Side-chain replacements in a minibinder for a Bullifex NUDIX protein

The binder covered a largely aromatic surface on a NUDIX domain-containing protein from Bullifex, formed by the target's N-terminal helix, several strands and neighbouring loops. The 65-residue minibinder met this surface with its first and third helices and a loop.

Target sequence: MKALYKYITEGYSGAGIIITYKDEVLFQLRKHPLSWAFIGGGYDKAKDNSFLDTAIRELYEESGIKINKEEIDKNPIHSLGFGKYKWILFHISLTNRPTINGDKEYSDEYIKYKWVKINNYRQELNNREKKHYPLYFFVSYQMKELKRRITFS

Starting binder: MTKEEMYALVRDFMNKPDASEKEVDEVLAEMQRVMKEYGYPEGVEDLNPKDFISVLMLVEFLRNQ

Backbone model:
Amino acid sequence: MKALYKYITEGYSGAGIIITYKDEVLFQLRKHPLSWAFIGGGYDKAKDNSFLDTAIRELYEESGIKINKEEIDKNPIHSLGFGKYKWILFHISLTNRPTINGDKEYSDEYIKYKWVKINNYRQELNNREKKHYPLYFFVSYQMKELKRRITFS
Amino acid sequence: MTKEEMYALVRDFMNKPDASEKEVDEVLAEMQRVMKEYGYPEGVEDLNPKDFISVLMLVEFLRNQ
Repeated sequence: MKALYKYITEGYSGAGIIITYKDEVLFQLRKHPLSWAFIGGGYDKAKDNSFLDTAIRELYEESGIKINKEEIDKNPIHSLGFGKYKWILFHISLTNRPTINGDKEYSDEYIKYKWVKINNYRQELNNREKKHYPLYFFVSYQMKELKRRITFS
Repeated sequence: MTKEEMYALVRDFMNKPDASEKEVDEVLAEMQRVMKEYGYPEGVEDLNPKDFISVLMLVEFLRNQ
């Protein structure tokens, strides 16, 4: 009840980030629900001064990838808001393929990470997987926005 | 989550604290239908609160298309 009371009184807000390298995008396979998603998490008012801070912090905590705020397009690729409930998704295109070092530290929430072609992600995500895992909520819409931004940027 | 907890989250999301049980049950049923349609085998009651809210946002997003 204490955790639920927090959502009811303060709302849930959070942020994530899509990582791209050349024509590839990074996904994580979540345990609950078992699905392909982007890295992200909840806003923490003790640590974050903005949703961009949330995205950068969660990226580091989950994957070990460090990025500077100046490297990120500050215009979110996707924003949702319903009353006090907000979810903001950023994007960064990296010049080098990063090493992912956070997998085992956060193994209770995530199974693995996977690079897939942006233009063929639906087929590539489940290629050579034990079963066909669905996309996490909003991922398909977020990928449409990513493709639009890459095409016109 | 319990039924009471789910009702509280749905009512809060709707900004309608006095929503009837029928109104809330209709939202829960739509959430479950959307989850099944999108390939999620879990029940809505098995989601943690943040993912439960994400499904609520998805249902609302789909209604506004």

All structures and binding changes here were computed, and none was measured. Each step modified the working design, meaning the best so far, and was compared with it.

1. Met57Trp replaced a third-helix methionine lying against target Phe82, Tyr85 and Phe138. Following this replacement, predicted binding weakened, and methionine stayed. Tryptophan additionally reached target Leu80, Lys86 and Trp87, but binder Phe13 and Glu60 lost their hold on target Tyr85 and Phe82, respectively. The rigid ring probably crowded its neighbours.

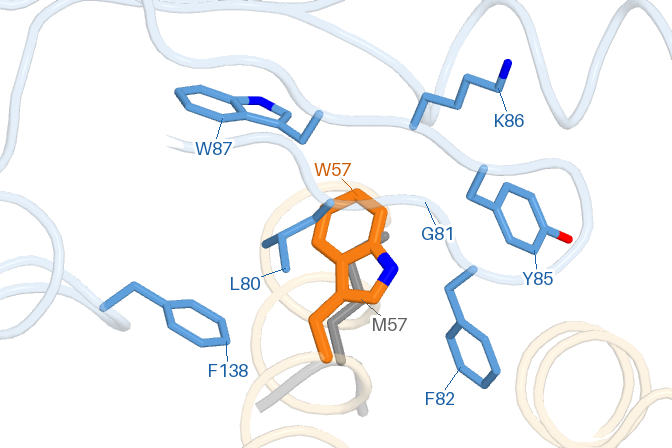
Met57Trp near target Phe82, Tyr85 and Phe138, with the old side chain gray, the new one orange and target residues blue. These views use one predicted model apiece and draw its polar contacts as dashes; only those that persist from model to model count as bonds in the text.

2. Ala8Leu enlarged a first-helix residue that grazed target Ile8. Predicted affinity went up, and the variant became the working design. Leucine lightly touched target Met1, Leu4 and Ile8, perhaps covering more of that nonpolar helix face.

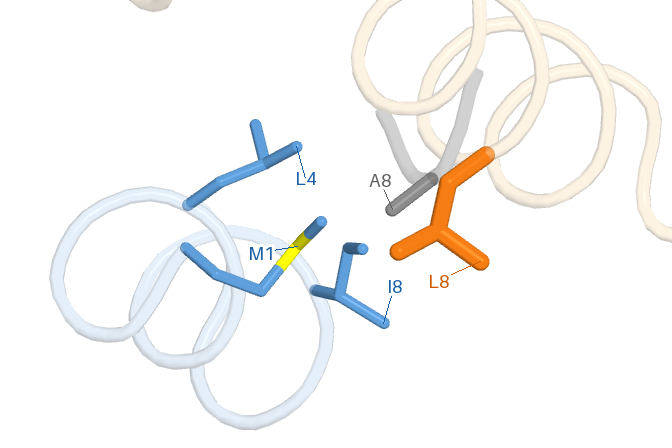
Ala8Leu beside target Met1, Leu4 and Ile8.

3. Asp12Leu/Phe61Met changed both contacting helices. Asp12 had touched target Ile8, formed a salt bridge with Lys84 and hydrogen-bonded to Tyr85, while Phe61 met target Phe138 and Tyr141. The variant was predicted to be a far worse binder and was dropped. Met61 kept its partners, but Leu12 touched only target Phe82. Losing the polar bonds was a plausible cause, though the replacements were not separated.

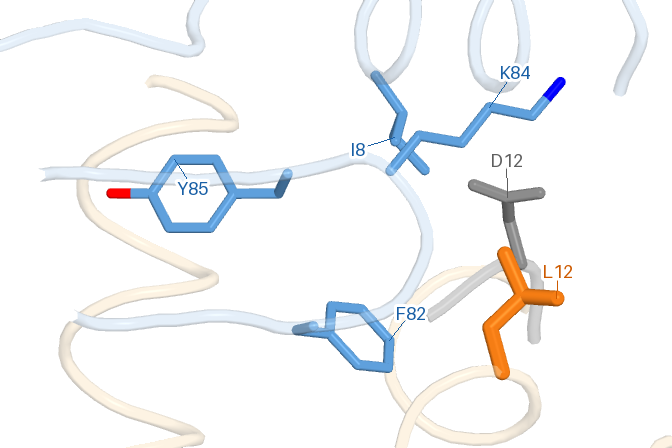
Asp12Leu with target Ile8, Phe82, Lys84 and Tyr85.

4. Ser54Leu/Val55Leu altered adjacent third-helix residues. Both had touched target Phe137, and Ser54 also hydrogen-bonded to target Tyr136. The pair was a large gain for predicted binding and was carried forward. Leu54 lay against target Tyr136, Phe137 and Phe138, while Leu55 stayed on Phe137. Together, the leucines probably buried enough aromatic surface to outweigh the lost hydrogen bond.

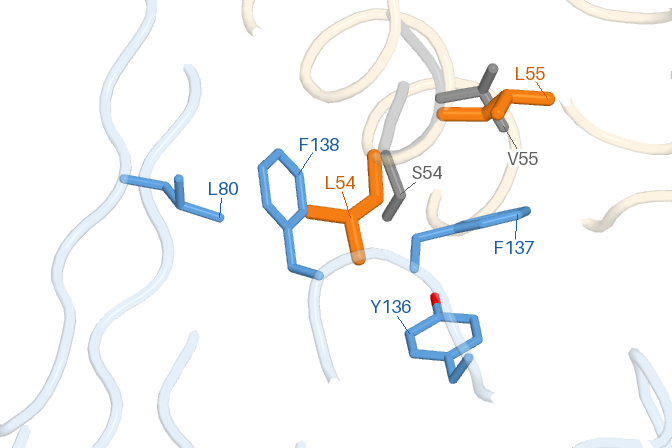
Ser54Leu/Val55Leu with target Tyr136, Phe137 and Phe138.

5. Pro17Gly/Ala19Ile changed loop residues with no consistent target contact. The variant was expected to bind about as well as the working design and was not adopted. Neither new residue engaged the target, and a few contacts lost elsewhere had little apparent effect.

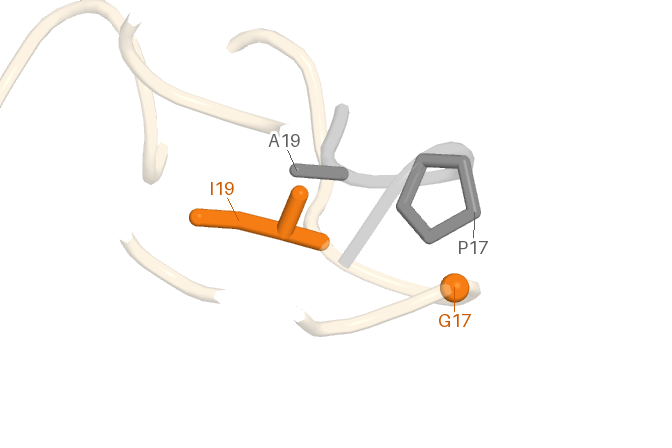
Pro17Gly/Ala19Ile, with no target residue close enough to draw.

6. Leu8Phe/Met57Arg replaced the leucine now resting on target Tyr5 and Ile8 and the methionine among target Phe82, Tyr85 and Phe138. Bearing both, the binder was predicted to bind far less strongly, so neither was kept. Phe8 retained only Ile8. Arg57 reached target Leu80 and hydrogen-bonded to the Gly81 backbone but left Tyr85. Placing a charge among these rings may have been costly, although Phe8 could also have contributed.

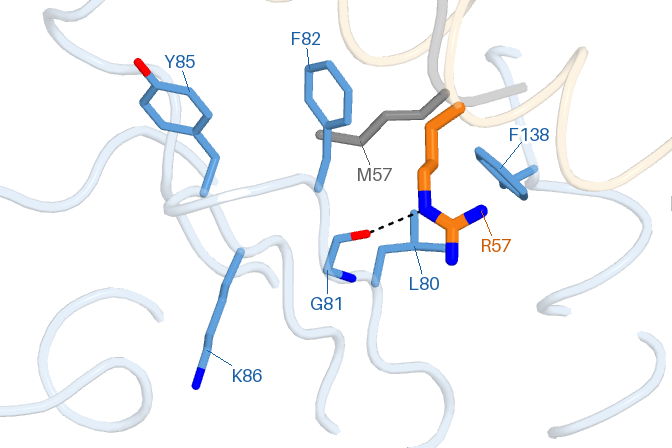
Met57Arg with target Leu80, Gly81, Phe82, Tyr85 and Phe138.

7. Tyr40Phe removed the hydroxyl from a loop residue that touched target Pro33, Ser35, Pro134 and Phe137 and hydrogen-bonded to the Leu135 backbone. After this replacement, modelled binding was weaker, and tyrosine remained. Phe40 touched only target Phe137, and binder Asp51 lost its salt bridge to target Arg30. In this model, the loop appeared less well seated.

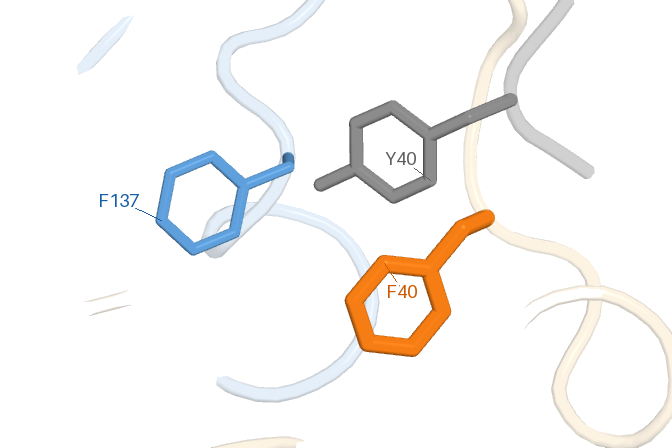
Tyr40Phe near target Phe137, with the old binder laid onto the new pose.

8. Leu55Ile/Glu60Lys changed third-helix residues touching target Phe137 and Phe82, respectively. Computed affinity fell sharply, and the pair was discarded. Both kept their partners, but binder Asp51 parted from target Arg30, and binder Leu54 from target Phe138. Isoleucine's branching near the backbone or the reversed charge near target Lys84 might have disturbed the fit.

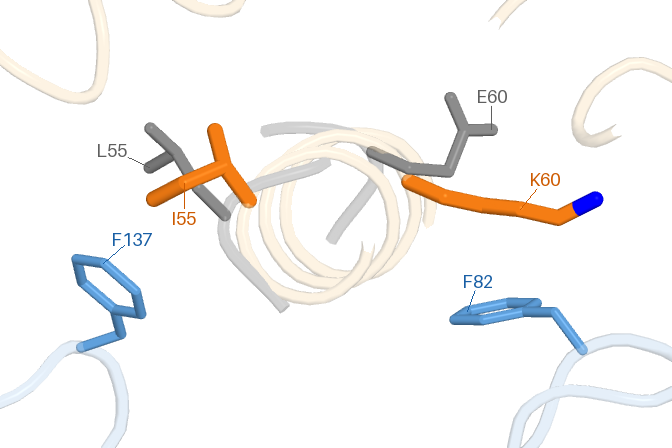
Leu55Ile/Glu60Lys with target Phe82 and Phe137.

9. Ile53Trp/Gln65Trp replaced a third-helix residue against target Tyr7 and Tyr85 and a terminal residue brushing target Tyr141. The variant was a far worse binder in the prediction and was set aside. Trp53 met target Tyr12 and Tyr85, and Trp65 reached target Lys144. The binder's first helix lost contacts with target Leu4 and Ile8, suggesting that the added bulk pushed it away.

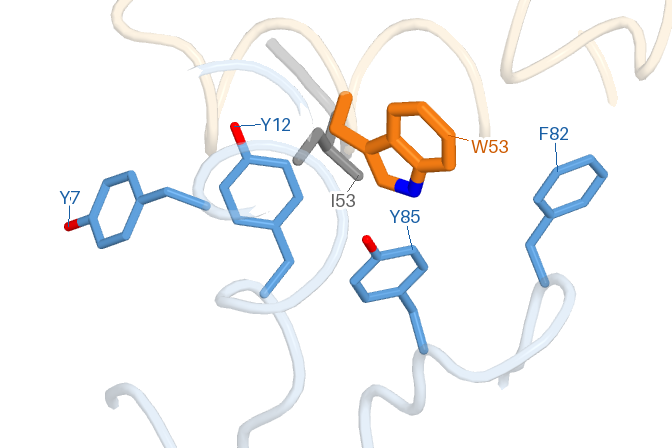
Ile53Trp with target Tyr7, Tyr12, Phe82 and Tyr85.

10. Pro49Ile/Leu58Val changed the third helix where Pro49 met target Leu4 and Tyr7 and Leu58 met target Phe137 and Phe138. The pair was a loss for predicted binding and was not retained. Ile49 added target Ala3, but Val58 no longer reached Phe137, and binder Leu54 lost Phe138. Thinner coverage of those rings may have been responsible.

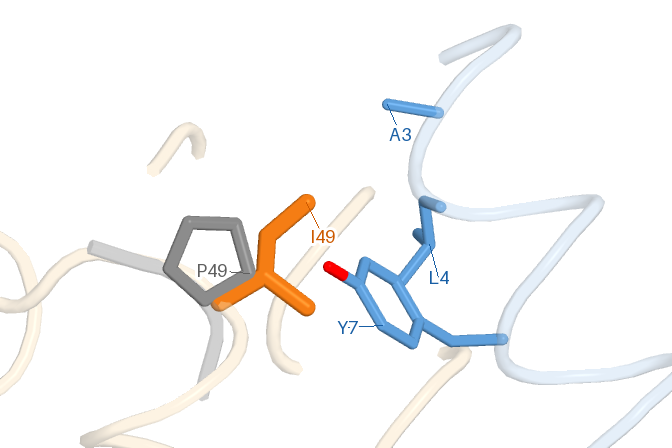
Pro49Ile beside target Ala3, Leu4 and Tyr7.

11. Leu58Asn put an amide in place of the leucine against target Phe137 and Phe138. This variant was expected to bind less tightly, so leucine stayed. Asparagine touched both rings, but burying a polar group without a hydrogen-bond partner probably cost more than those contacts returned.

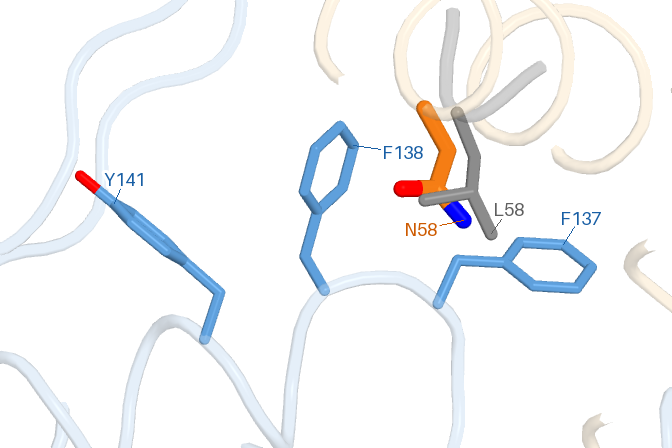
Leu58Asn with target Phe137, Phe138 and Tyr141.

12. Pro49Ser/Phe61Tyr replaced the proline beside target Leu4 and Tyr7 and the ring against target Phe138 and Tyr141. With both replacements, predicted binding strength was about unchanged, as the working design remained. Each kept its partners, suggesting that these sites had room for a hydroxyl.

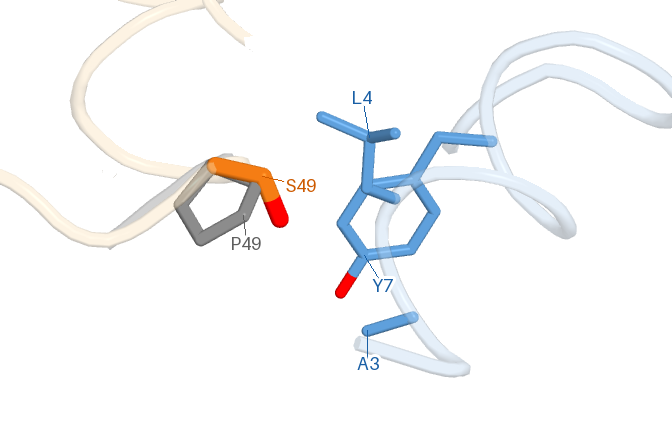
Pro49Ser beside target Ala3, Leu4 and Tyr7.

13. Lys50Ser shortened a third-helix residue that touched target Tyr7 and Tyr12 and lay near the like-charged target Arg30. Following this replacement, modelled binding was much the same, and lysine was retained. Serine kept only Tyr12, so any relief from repulsion may have been offset by lost packing.

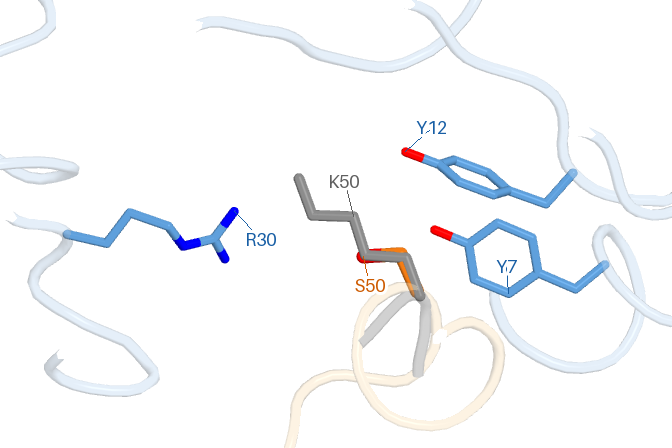
Lys50Ser with target Tyr7, Tyr12 and Arg30.

14. Asp51Leu/Leu55Asn swapped polar and nonpolar character in the third helix. Asp51 had formed a salt bridge with target Arg30, hydrogen-bonded to Tyr136 and touched Pro33, while Leu55 met target Phe137. Predicted affinity dropped steeply, and the variant was abandoned. It could not be placed reliably on the target, leaving its contacts unknown. Either removing the acid or placing an amide by Phe137 could have contributed.

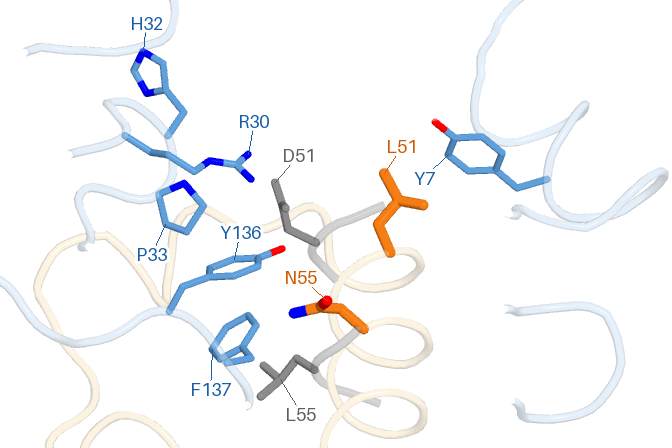
Asp51Leu/Leu55Asn laid onto the earlier design's pose, near target Arg30, Tyr136 and Phe137.

15. Asp12Tyr/Phe61Ile replaced the aspartate bonded to target Lys84 and Tyr85 and the ring against target Phe138 and Tyr141. The variant was computed to be a worse binder and was dropped. Tyr12 touched only target Phe82, and Ile61 kept only Tyr141. As in step 3, the lost polar bonds offered a possible explanation, but position 61 had changed too.

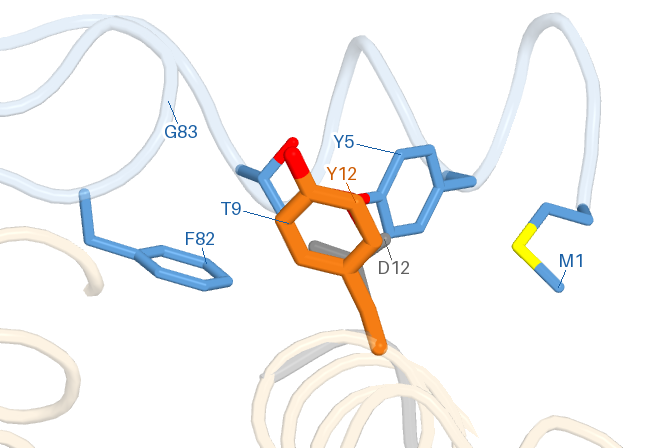
Asp12Tyr near target Phe82 and Gly83, with the old binder laid onto the new pose.

16. Tyr40Ile/Lys50Phe changed the loop tyrosine spanning target Pro33, Ser35, Pro134 and Phe137 and the lysine beside target Tyr7 and Tyr12. The pair was a large loss for predicted binding and was discarded. Phe50 met target Tyr12 and Trp87, while Ile40 kept only Phe137, without the backbone hydrogen bond. Binder Leu54 also lost target Tyr136 and Phe138, suggesting that the central packing had loosened.

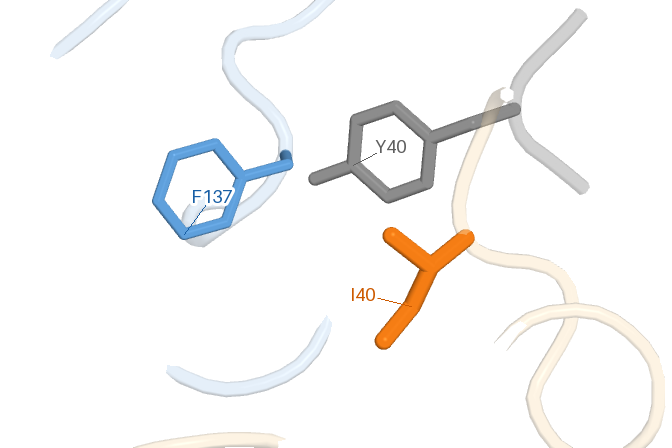
Tyr40Ile near target Phe137, with the old binder laid onto the new pose.

17. Lys16Val/Tyr40Phe combined a loop position lacking steady target contact with removal of the hydroxyl from Tyr40, which bonded to the target Leu135 backbone. The variant was expected to bind more tightly and became the working design. Without that bond, Phe40 lay against target Pro33, Ser35, Pro134, Tyr136 and Phe137. Tyr40Phe alone had lowered predicted binding in step 7, so Val16 apparently mattered in this combination. It had no steady target contact, however, and the contacts did not explain its effect.

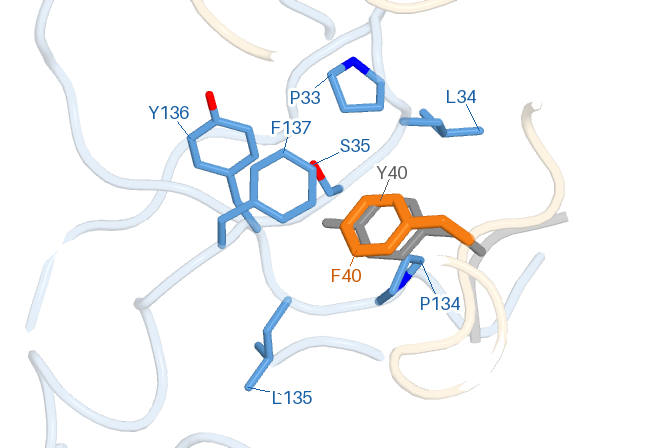
Tyr40Phe with target Pro33, Ser35, Pro134, Tyr136 and Phe137.

18. Asp51Glu/Leu55Ile lengthened the acid bonded to target Arg30 and Tyr136 and reshaped the leucine against target Phe137. Bearing these replacements, the binder was predicted to bind far less strongly, and they were not kept. The pose shifted, with Glu51 touching only target Pro33 and Ile55 staying on Phe137. The longer acid may have fitted poorly, but Leu55Ile had also featured in the step 8 loss and was never tested alone.

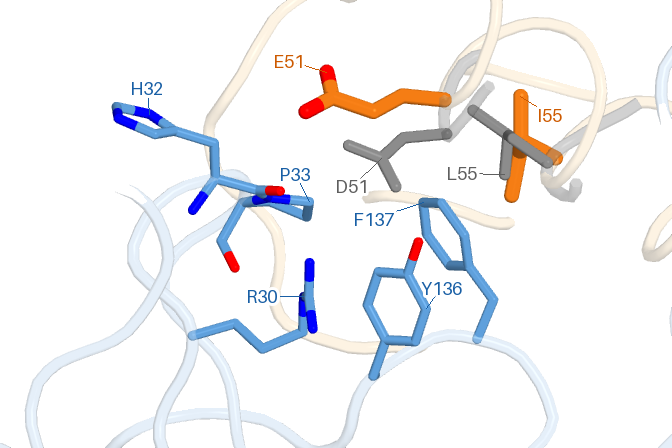
Asp51Glu/Leu55Ile with target Arg30, Pro33, Tyr136 and Phe137.

The best design came from step 17 and carried Ala8Leu/Lys16Val/Tyr40Phe/Ser54Leu/Val55Leu. It was predicted to bind far better than the starting binder, with a confidently modelled interface.

Final binder: MTKEEMYLLVRDFMNVPDASEKEVDEVLAEMQRVMKEYGFPEGVEDLNPKDFILLLMLVEFLRNQ

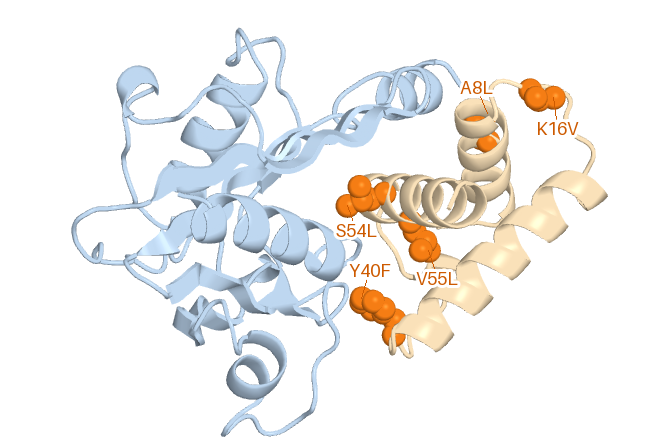
The final complex, with the target pale blue, the binder pale orange and side chains that differ from the start as orange spheres.

For this target, the predictions favored a nonpolar third-helix face over target Tyr136, Phe137 and Phe138, with leucines at binder positions 54, 55 and 58 and a flexible methionine at 57. Binder Leu8 suited the target's N-terminal helix. Aromatic rings suited binder positions 40 and 61, although phenylalanine at 40 was favored only alongside Val16. Binder positions 49 and 50 tolerated serine.

The favored designs also kept binder Asp12 paired with target Lys84 and Tyr85, and binder Asp51 with target Arg30 and Tyr136. Every variant replacing either aspartate had weaker predicted binding, though each carried a second change. The predictions argued against tryptophan at 57 and asparagine at 58 and, less directly, against bulk at 53, charge at 57 and isoleucine or asparagine at 55.